The target is a Lar family restriction alleviation protein from Acinetobacter.

Target sequence: MDFQNIIKARQAITDKHGTKKPQLTFGGEMPCPICDKGTLGYQISAVNGHINASCETEECVHWME

Starting antibody Fv, numbered sequentially along each chain: VH: QVQLVQSGAEVKKPGASVKVSCETSGYTNTVYLMSWVRQAPGHGLEWMGWILSGFGLINYAQKLQGRVTMTTDTSTSTAYMELRSLRSDDTAVYYCARLDERIMSYAYWGQGTLVTVSS VL: DIQMTQSPSSVSASVGDRVTITCRASQGIEDALAWFQHKPGKAPKLLIYAADNLQSGVPSRFSGSGSGTDFTLTISSLQPEDFATYYCQQLYNNTVTFGQGTRLEIK

The predicted pose of the binder on its target:
Amino acid sequence: MDFQNIIKARQAITDKHGTKKPQLTFGGEMPCPICDKGTLGYQISAVNGHINASCETEECVHWME
Amino acid sequence: QVQLVQSGAEVKKPGASVKVSCETSGYTNTVYLMSWVRQAPGHGLEWMGWILSGFGLINYAQKLQGRVTMTTDTSTSTAYMELRSLRSDDTAVYYCARLDERIMSYAYWGQGTLVTVSS
Amino acid sequence: DIQMTQSPSSVSASVGDRVTITCRASQGIEDALAWFQHKPGKAPKLLIYAADNLQSGVPSRFSGSGSGTDFTLTISSLQPEDFATYYCQQLYNNTVTFGQGTRLEIK
């Protein structure tokens, strides 16, 4: 697991949505900032603001908080 | 332009089940938050629950716990709502509504599906 | 559950009138409130999000205000196409609740 890639991808999500805990658990997709080929799918929790995300590209970036 | 197209009207008997579909076009994301909302004749809008496609998270309205199932099929961009053990007071127009995550509000709505439950 | 109470239940008004509809939450919901217009045979239409933001394509005669527990939708000069039922909706802390609705009728 490459923590620098996780930090970069997480930053892209928080750059888009901010760092404030959302009122509804929601999610989205963006072009993956790590591999530039795949789609990064993500979810942001209304309970605690934690982010779960996964790139569709094999061996790219995936994490759960 | 985002469009949500729902399945056609249905007539059911008490005790049966109904499954309403909601297909999205003009929006390619497989991760999205979909709510289902209904309106019985002479009543206001009632939220039924939401499902987060791609992550399998679900929150049903407490009143409907145990009778409702929401699912999605990402290969067809379609969301489903199934309501079981139908009663006459489930007669309503059923809507799907998709969250616009940029504004955190339900900006996109299906045309509605009339479900009539009568003996 | 967060209860949303709208006032009035109905209002009768003329074209050109200023109309104010209120919505009260049973607990604080910050600005997590939306307003919808609903006409028979049509899907609900989003007017206002996050209490006071006008949705794209909605006429500027619609405005929202409030935070916490008390919220207001205002139509500054009523038009013939504005006769509809209006709903507030809270979207706070993973829950969603509609108000009971306010029917706006032609006088």
């Amino acid at each position: 697991m490459d923590f620098q890639n996780i930090i970069k991808a997480r930053q892209a999500i928080t750059d888009k949505h901010g760092t404030k805990k959302p009122q509804l658990t929601f999610g989205g997709e963006m072009p993956c900032p790590i591999c530039d080929k795949g789609t990064l799918g993500y979810q942001i929790s209304a309970v605690n603001g934690h982010i779960n995300a996964s790139c569709e590209t094999e061996e790219c970036v995936h994490w759960m908080e | 332009q985002v469009q949500l197209v729902q399945s056609g009207a249905e007539v059911k008997k008490p005790g049966a089940s109904v499954k309403v579909s909601c297909e999205t076009s003009g929006y390619t994301n497989t991760v999205y938050l979909m709510s289902w909302v209904r309106q019985a004749p002479g009543h206001g809008l009632e939220w039924m629950g939401w499902i987060l496609s791609g992550f399998g998270l679900i929150n049903y309205a407490q009143k409907l716990q145990g009778r409702v199932t929401m699912t999605t099929d990402t290969s067809t961009s379609t969301a489903y709502m199934e309501l079981r053990s139908l009663r006459s007071d489930d007669t309503a127009v059923y809507y799907c509504a998709r969250l616009d995550e940029r504004i955190m509000s339900y900006a996109y709505w299906g045309q509605g599906t009339l479900v009539t439950v009568s003996s | 559950d967060i209860q949303m109470t709208q006032s009035p239940s109905s209002v009768s008004a003329s074209v050109g009138d200023r109309v104010t509809i209120t919505c009260r939450a049973s607990q604080g919901i910050e600005d997590a409130l939306a307003w919808f217009q609903h006409k028979p045979g049509k899907a609900p239409k989003l007017l206002i999000y996050a209490a006071d933001n006008l949705q794209s394509g909605v006429p500027s005669r619609f405005s929202g205000s409030g935070s916490g527990t008390d919220f207001t939708l205002t139509i500054s000069s009523l038009q013939p196409e504005d006769f509809a039922t209006y709903y507030c909706q809270q979207l706070y802390n993973n829950t969603v609740t509609f108000g009971q609705g306010t029917r706006l009728e032609i006088k």

All structures and outcomes described here are computed predictions, untested by experiment.

In round 1, VL N93->G is predicted to be beneficial and enters the parent sequence. Glycine keeps the main-chain hydrogen bond with target Q23 and adds one with target T25, although several other VL contacts with Q23 lapse. Its flexibility may let CDR-L3 fit the target backbone more closely.

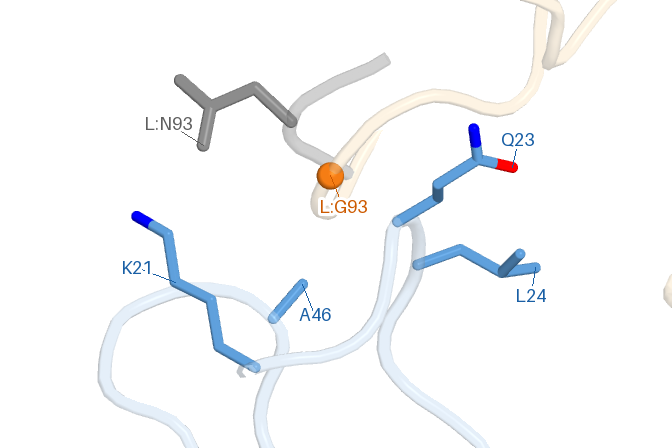
VL N93->G near target K21, Q23, L24 and A46, with the old side chain gray, the new one orange and target residues blue. The close-ups each come from a single predicted structure, whose polar contacts are dashed; the text follows the consensus of the predictions, so the two can differ.

Round 2 combines VH G54->K, VH L57->R and VL N94->D, and outperforms the parent in silico. Where leucine rested against target Q43, the longer arginine also reaches T25 and hydrogen-bonds to S45, plausibly suiting this polar patch. VL D94 retains a hydrogen bond to target T25, while VH K54 makes no lasting contact. All three are carried forward, their separate contributions unknown.

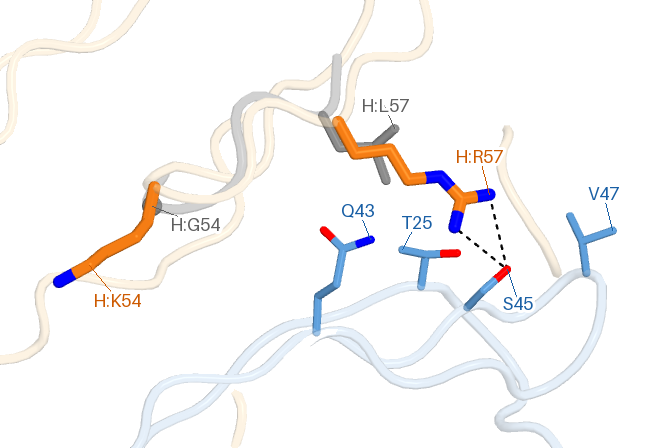
VH L57->R and G54->K, with target T25, Q43, S45 and V47.

In round 3, VH T28->M and F55->Y with VL L91->G and G93->W rank far lower and are discarded. No reliable complex is predicted, so the cause is uncertain. In the parent, VL L91 lies against target L24, a hydrophobic contact that glycine could hardly supply.

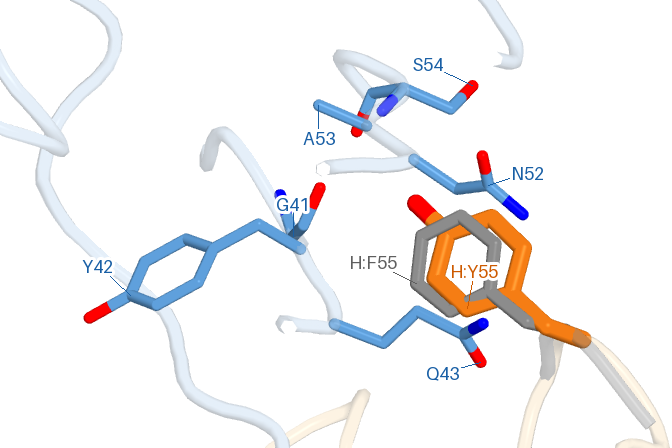
VH F55->Y laid onto the parent's pose, beside target G41 to Q43 and N52 to S54.

Round 4, comprising VH M104->V, VL G93->Y and VL D94->Y, is computed to be strongly unfavorable. The variant cannot be placed with confidence. The replaced VL residues hydrogen-bond to target Q23 and T25, and adjacent tyrosines might crowd that site, though VH M104's contacts with target L24 and F26 are also at stake.

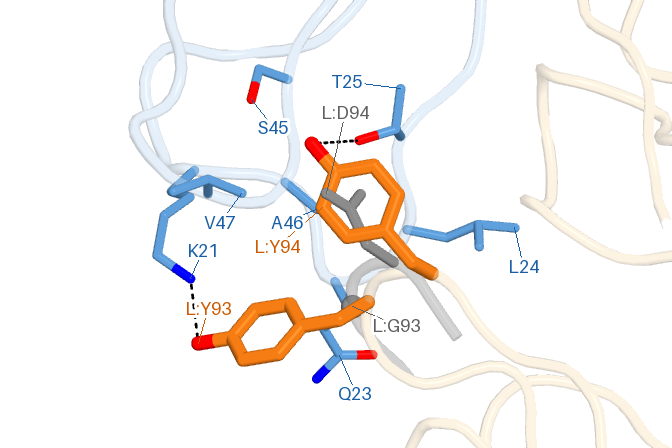
VL G93->Y and D94->Y near target Q23 to T25 and S45 to V47.

For round 5, VH T28->A, T30->W and R57->L with VL A32->S are predicted to be neutral, leaving the parent unchanged. The tryptophan spreads over target T39, G41 and E56 but gives up threonine's side-chain hydrogen bond to E29, and the leucine loses the bond to target S45. Added packing may offset the lost polar contacts.

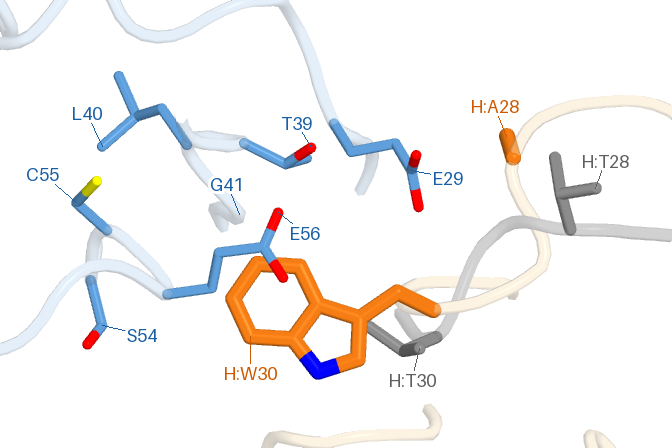
VH T30->W and T28->A near target E29, T39, G41 and E56.

Round 6 introduces VH V31->L and R57->H with VL D31->S and D94->Q, and greatly underperforms in silico. In the parent, these positions hydrogen-bond to target E29, S45, Q23 and T25, respectively. Without a dependable model of the variant complex, the loss cannot be traced to any one of them.

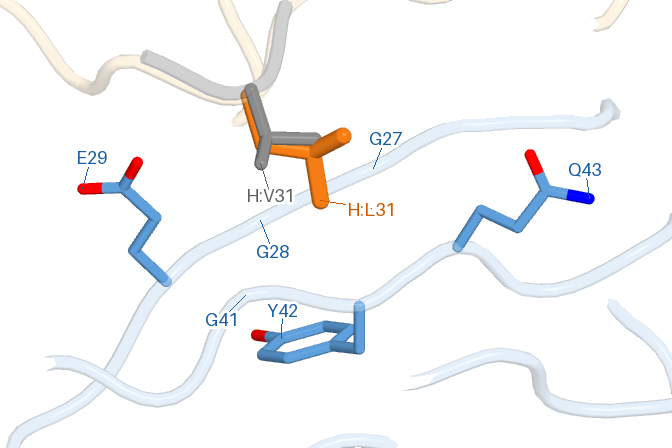
VH V31->L laid onto the parent's pose, beside target G27 to E29 and G41 to Q43.

In round 7, VH L33->N, S53->A, I103->T and M104->I rank higher and together join the parent sequence. VH L33 only grazed target T25, whereas asparagine hydrogen-bonds to its backbone. VH I104 keeps contact with target F26 but releases L24, and VH positions 53 and 103 stay off the interface. CDR-H1 also changes its hold: VH V31 forms a main-chain bond with target G28 and VH Y32 settles against that glycine, while VH N29 and T30 let go of target E29. Better pairing with the target strand may explain the gain, but no mutation is isolated.

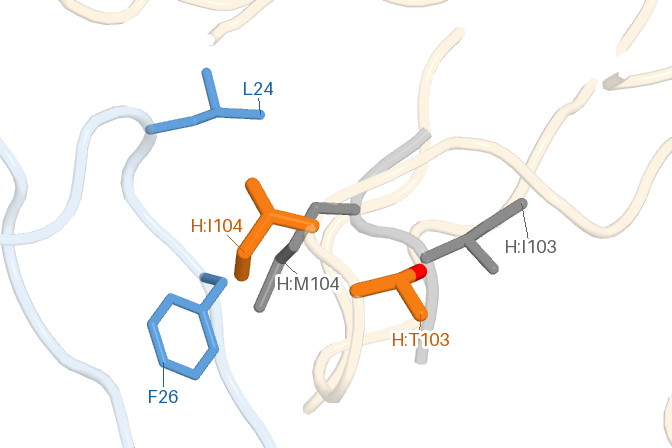
VH M104->I and I103->T, with target L24 and F26.

The single mutation of round 8, VH F55->L, is predicted to be highly deleterious. Phenylalanine covers target G41 to Q43 and N52 to S54, whereas leucine reaches only Q43, and CDR-H1 contacts with target G28 also disappear. This strand surface appears to need the breadth of an aromatic ring, beyond hydrophobicity alone.

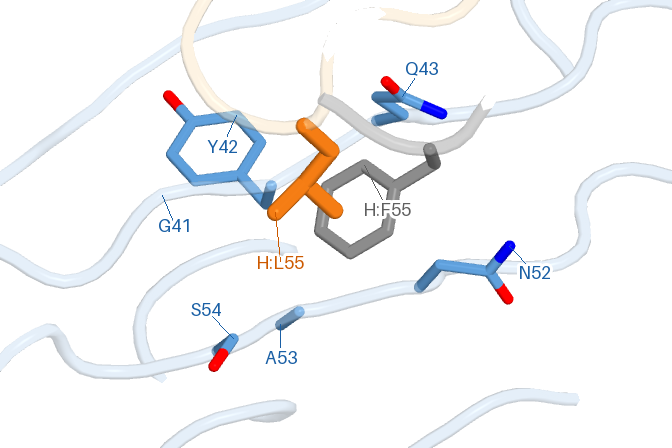
VH F55->L beside target G41 to Q43 and N52 to S54.

Round 9, with VH Y32->Q, VL D94->E and VL T95->V, ranks lower. Glutamine bonds to the backbone of target G28 but forfeits tyrosine's packing and its hydrogen bond to E29, and VH V31 loses its hold on both residues. VL E94 still bonds to target T25 and now meets V47, while VL V95 has no stable contact. The CDR-H1 losses may outweigh the new contacts.

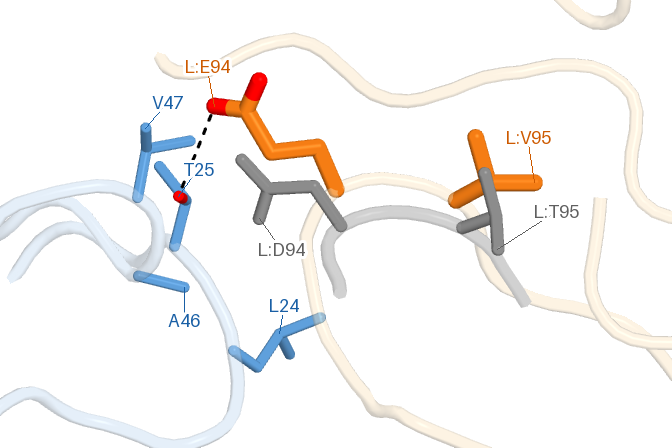
VL D94->E and T95->V near target L24, T25, A46 and V47.

In round 10, VH R57->L and I104->M with VL D94->G and T95->V are computed to be very unfavorable. Glycine loses aspartate's hydrogen bonds to target T25, and CDR-H1 trades its main-chain bond with target G28 for the earlier bonds from VH T30 to target E29. Packing by the leucine against target Q43 and the methionine against L24 apparently cannot compensate.

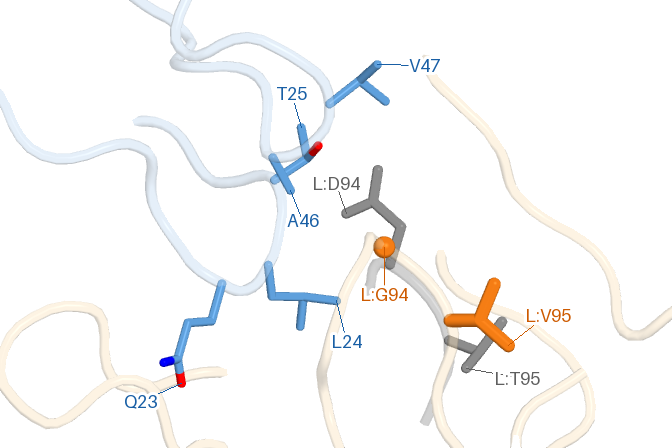
VL D94->G and T95->V near target Q23 to T25, A46 and V47.

VL D31->Y, alone in round 11, underperforms severely in silico. Aspartate hydrogen-bonds to target Q23, which tyrosine merely brushes. Across the interface, VH V31 loses its bond to target G28 and VH Y32 its bond to target E29. A small hydrogen-bond acceptor here may therefore help position the whole Fv.

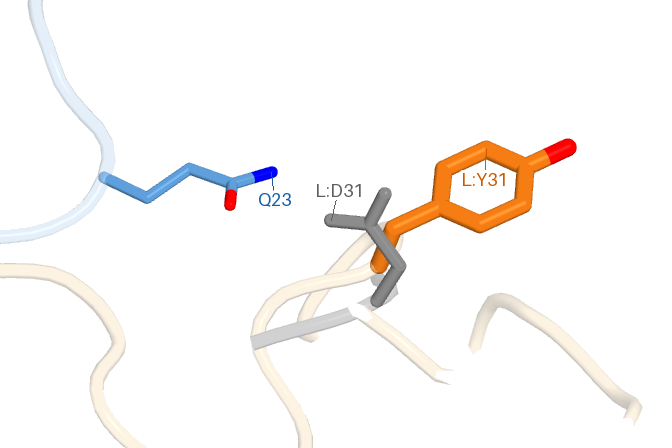
VL D31->Y beside target Q23.

Round 12 brings VH Y27->T, Y32->R and L52->F together with VL Y92->R, and ranks much lower. The binding arrangement is unresolved, so only the parent's contacts offer clues. There, VH Y32 engages target G28 and E29, VH L52 nestles among target T25, F26 and Q43, and VL Y92 leans on target Q23; added charge or bulk could disturb any of these.

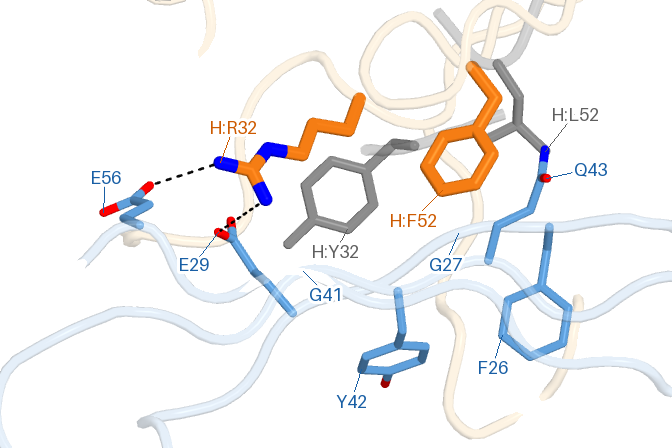
VH L52->F and Y32->R near target F26, G27, E29 and Q43.

In round 13, VH F55->W, VH R57->K and VL T95->N rank level with the parent and are not retained. Tryptophan covers the same target residues as phenylalanine, consistent with a preference for an aromatic face. Lysine lies against target Q43, and VL position 95 loses only a marginal contact with target L24.

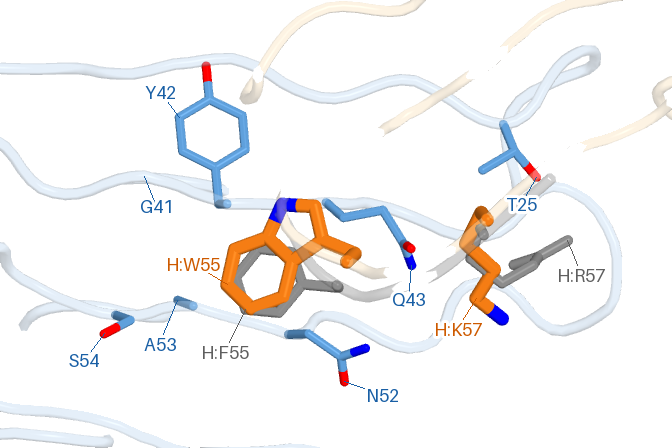
VH F55->W and R57->K near target T25, G41 to Q43 and N52 to S54.

Round 14, VH S105->A, is predicted to be neutral, and serine stays. Neither side chain engages the target steadily, so removing the hydroxyl costs no interface contact.

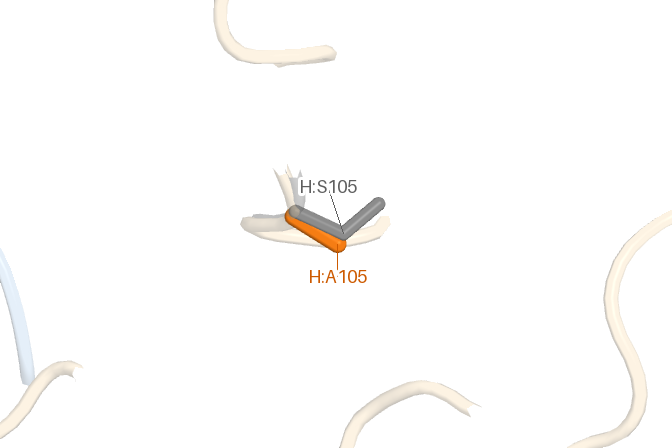
VH S105->A, with no target residue near enough to draw.

With VH R57->T in round 15, the design ranks about the same, and arginine is kept. Threonine replaces what are now glancing contacts with target T25, Q43 and S45 by a hydrogen bond to Q43. Meanwhile VH E101 loses its salt bridge to target K16 and its contact with H17, possibly cancelling any benefit.

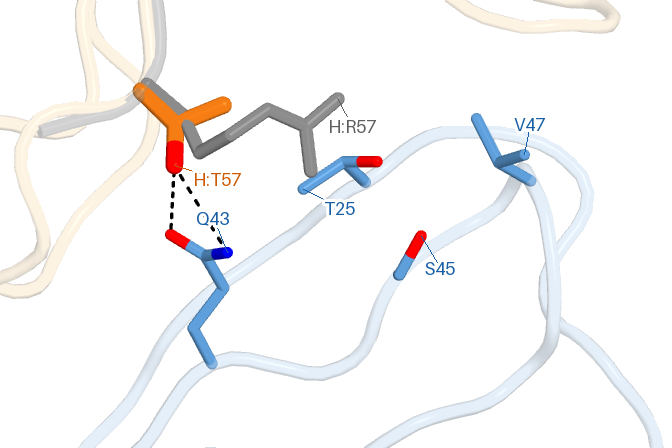
VH R57->T near target T25, Q43, S45 and V47.

Round 16 combines VH Y27->H, V31->S and Y32->T with VL G93->Q, and is predicted to be strongly deleterious. The main-chain bond of VH position 31 shifts from target G28 to G27, and threonine fails to reproduce VH Y32's contacts with target G28 and E29. The salt bridge to target K16 also goes. VL Q93 preserves the backbone bond with target Q23, which tentatively points to CDR-H1 as the cause.

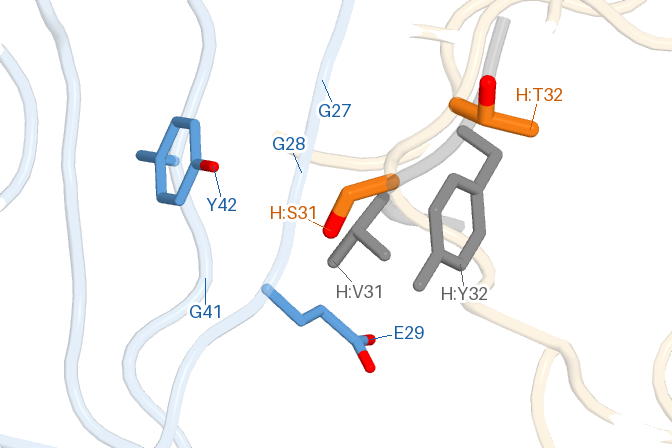
VH V31->S and Y32->T near target G27 to E29, G41 and Y42.

In round 17, VL N53->T is computed to be neutral and is not adopted. This CDR-L2 position makes no persistent target contact with either residue.

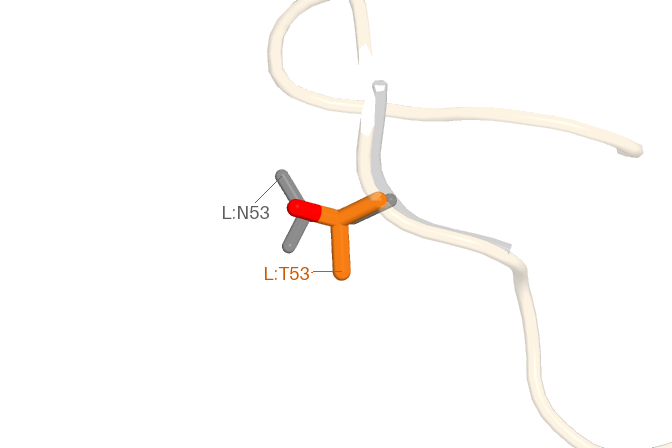
VL N53->T, with no target residue near enough to draw.

The best design is that of round 7, which ranks far higher than the start and has a confidently predicted interface. It carries VH L33->N, S53->A, G54->K, L57->R, I103->T and M104->I, with VL N93->G and N94->D.

Final sequence: VH: QVQLVQSGAEVKKPGASVKVSCETSGYTNTVYNMSWVRQAPGHGLEWMGWILAKFGRINYAQKLQGRVTMTTDTSTSTAYMELRSLRSDDTAVYYCARLDERTISYAYWGQGTLVTVSS VL: DIQMTQSPSSVSASVGDRVTITCRASQGIEDALAWFQHKPGKAPKLLIYAADNLQSGVPSRFSGSGSGTDFTLTISSLQPEDFATYYCQQLYGDTVTFGQGTRLEIK

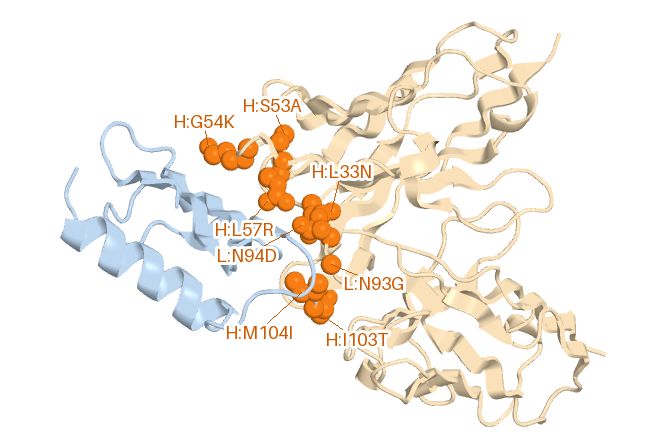
The final complex, with the target pale blue, the binder pale orange and side chains that differ from the start as orange spheres.

The predictions favor a binder that follows target Q23 to E29 with hydrogen bonds, several of them to the backbone. Compact residues suit this role: VL D31 and G93 at target Q23, VL D94 and VH N33 at target T25, and VH V31 at target G28, supported by the ring of VH Y32. Aliphatic side chains at VL L91 and VH L52, L99 and I104 cover target L24 and F26. VH position 55 calls for a broad aromatic, phenylalanine or apparently tryptophan, over the strands around target Y42 and A53. VH position 57 is more permissive, and conservative changes away from the interface offer nothing.

The clearest mutations to avoid are leucine at VH 55 and tyrosine at VL 31, each predicted to be very costly alone. Replacing VH V31 or Y32, or VL G93 or D94, is also disfavored, although that evidence comes only from combined mutations.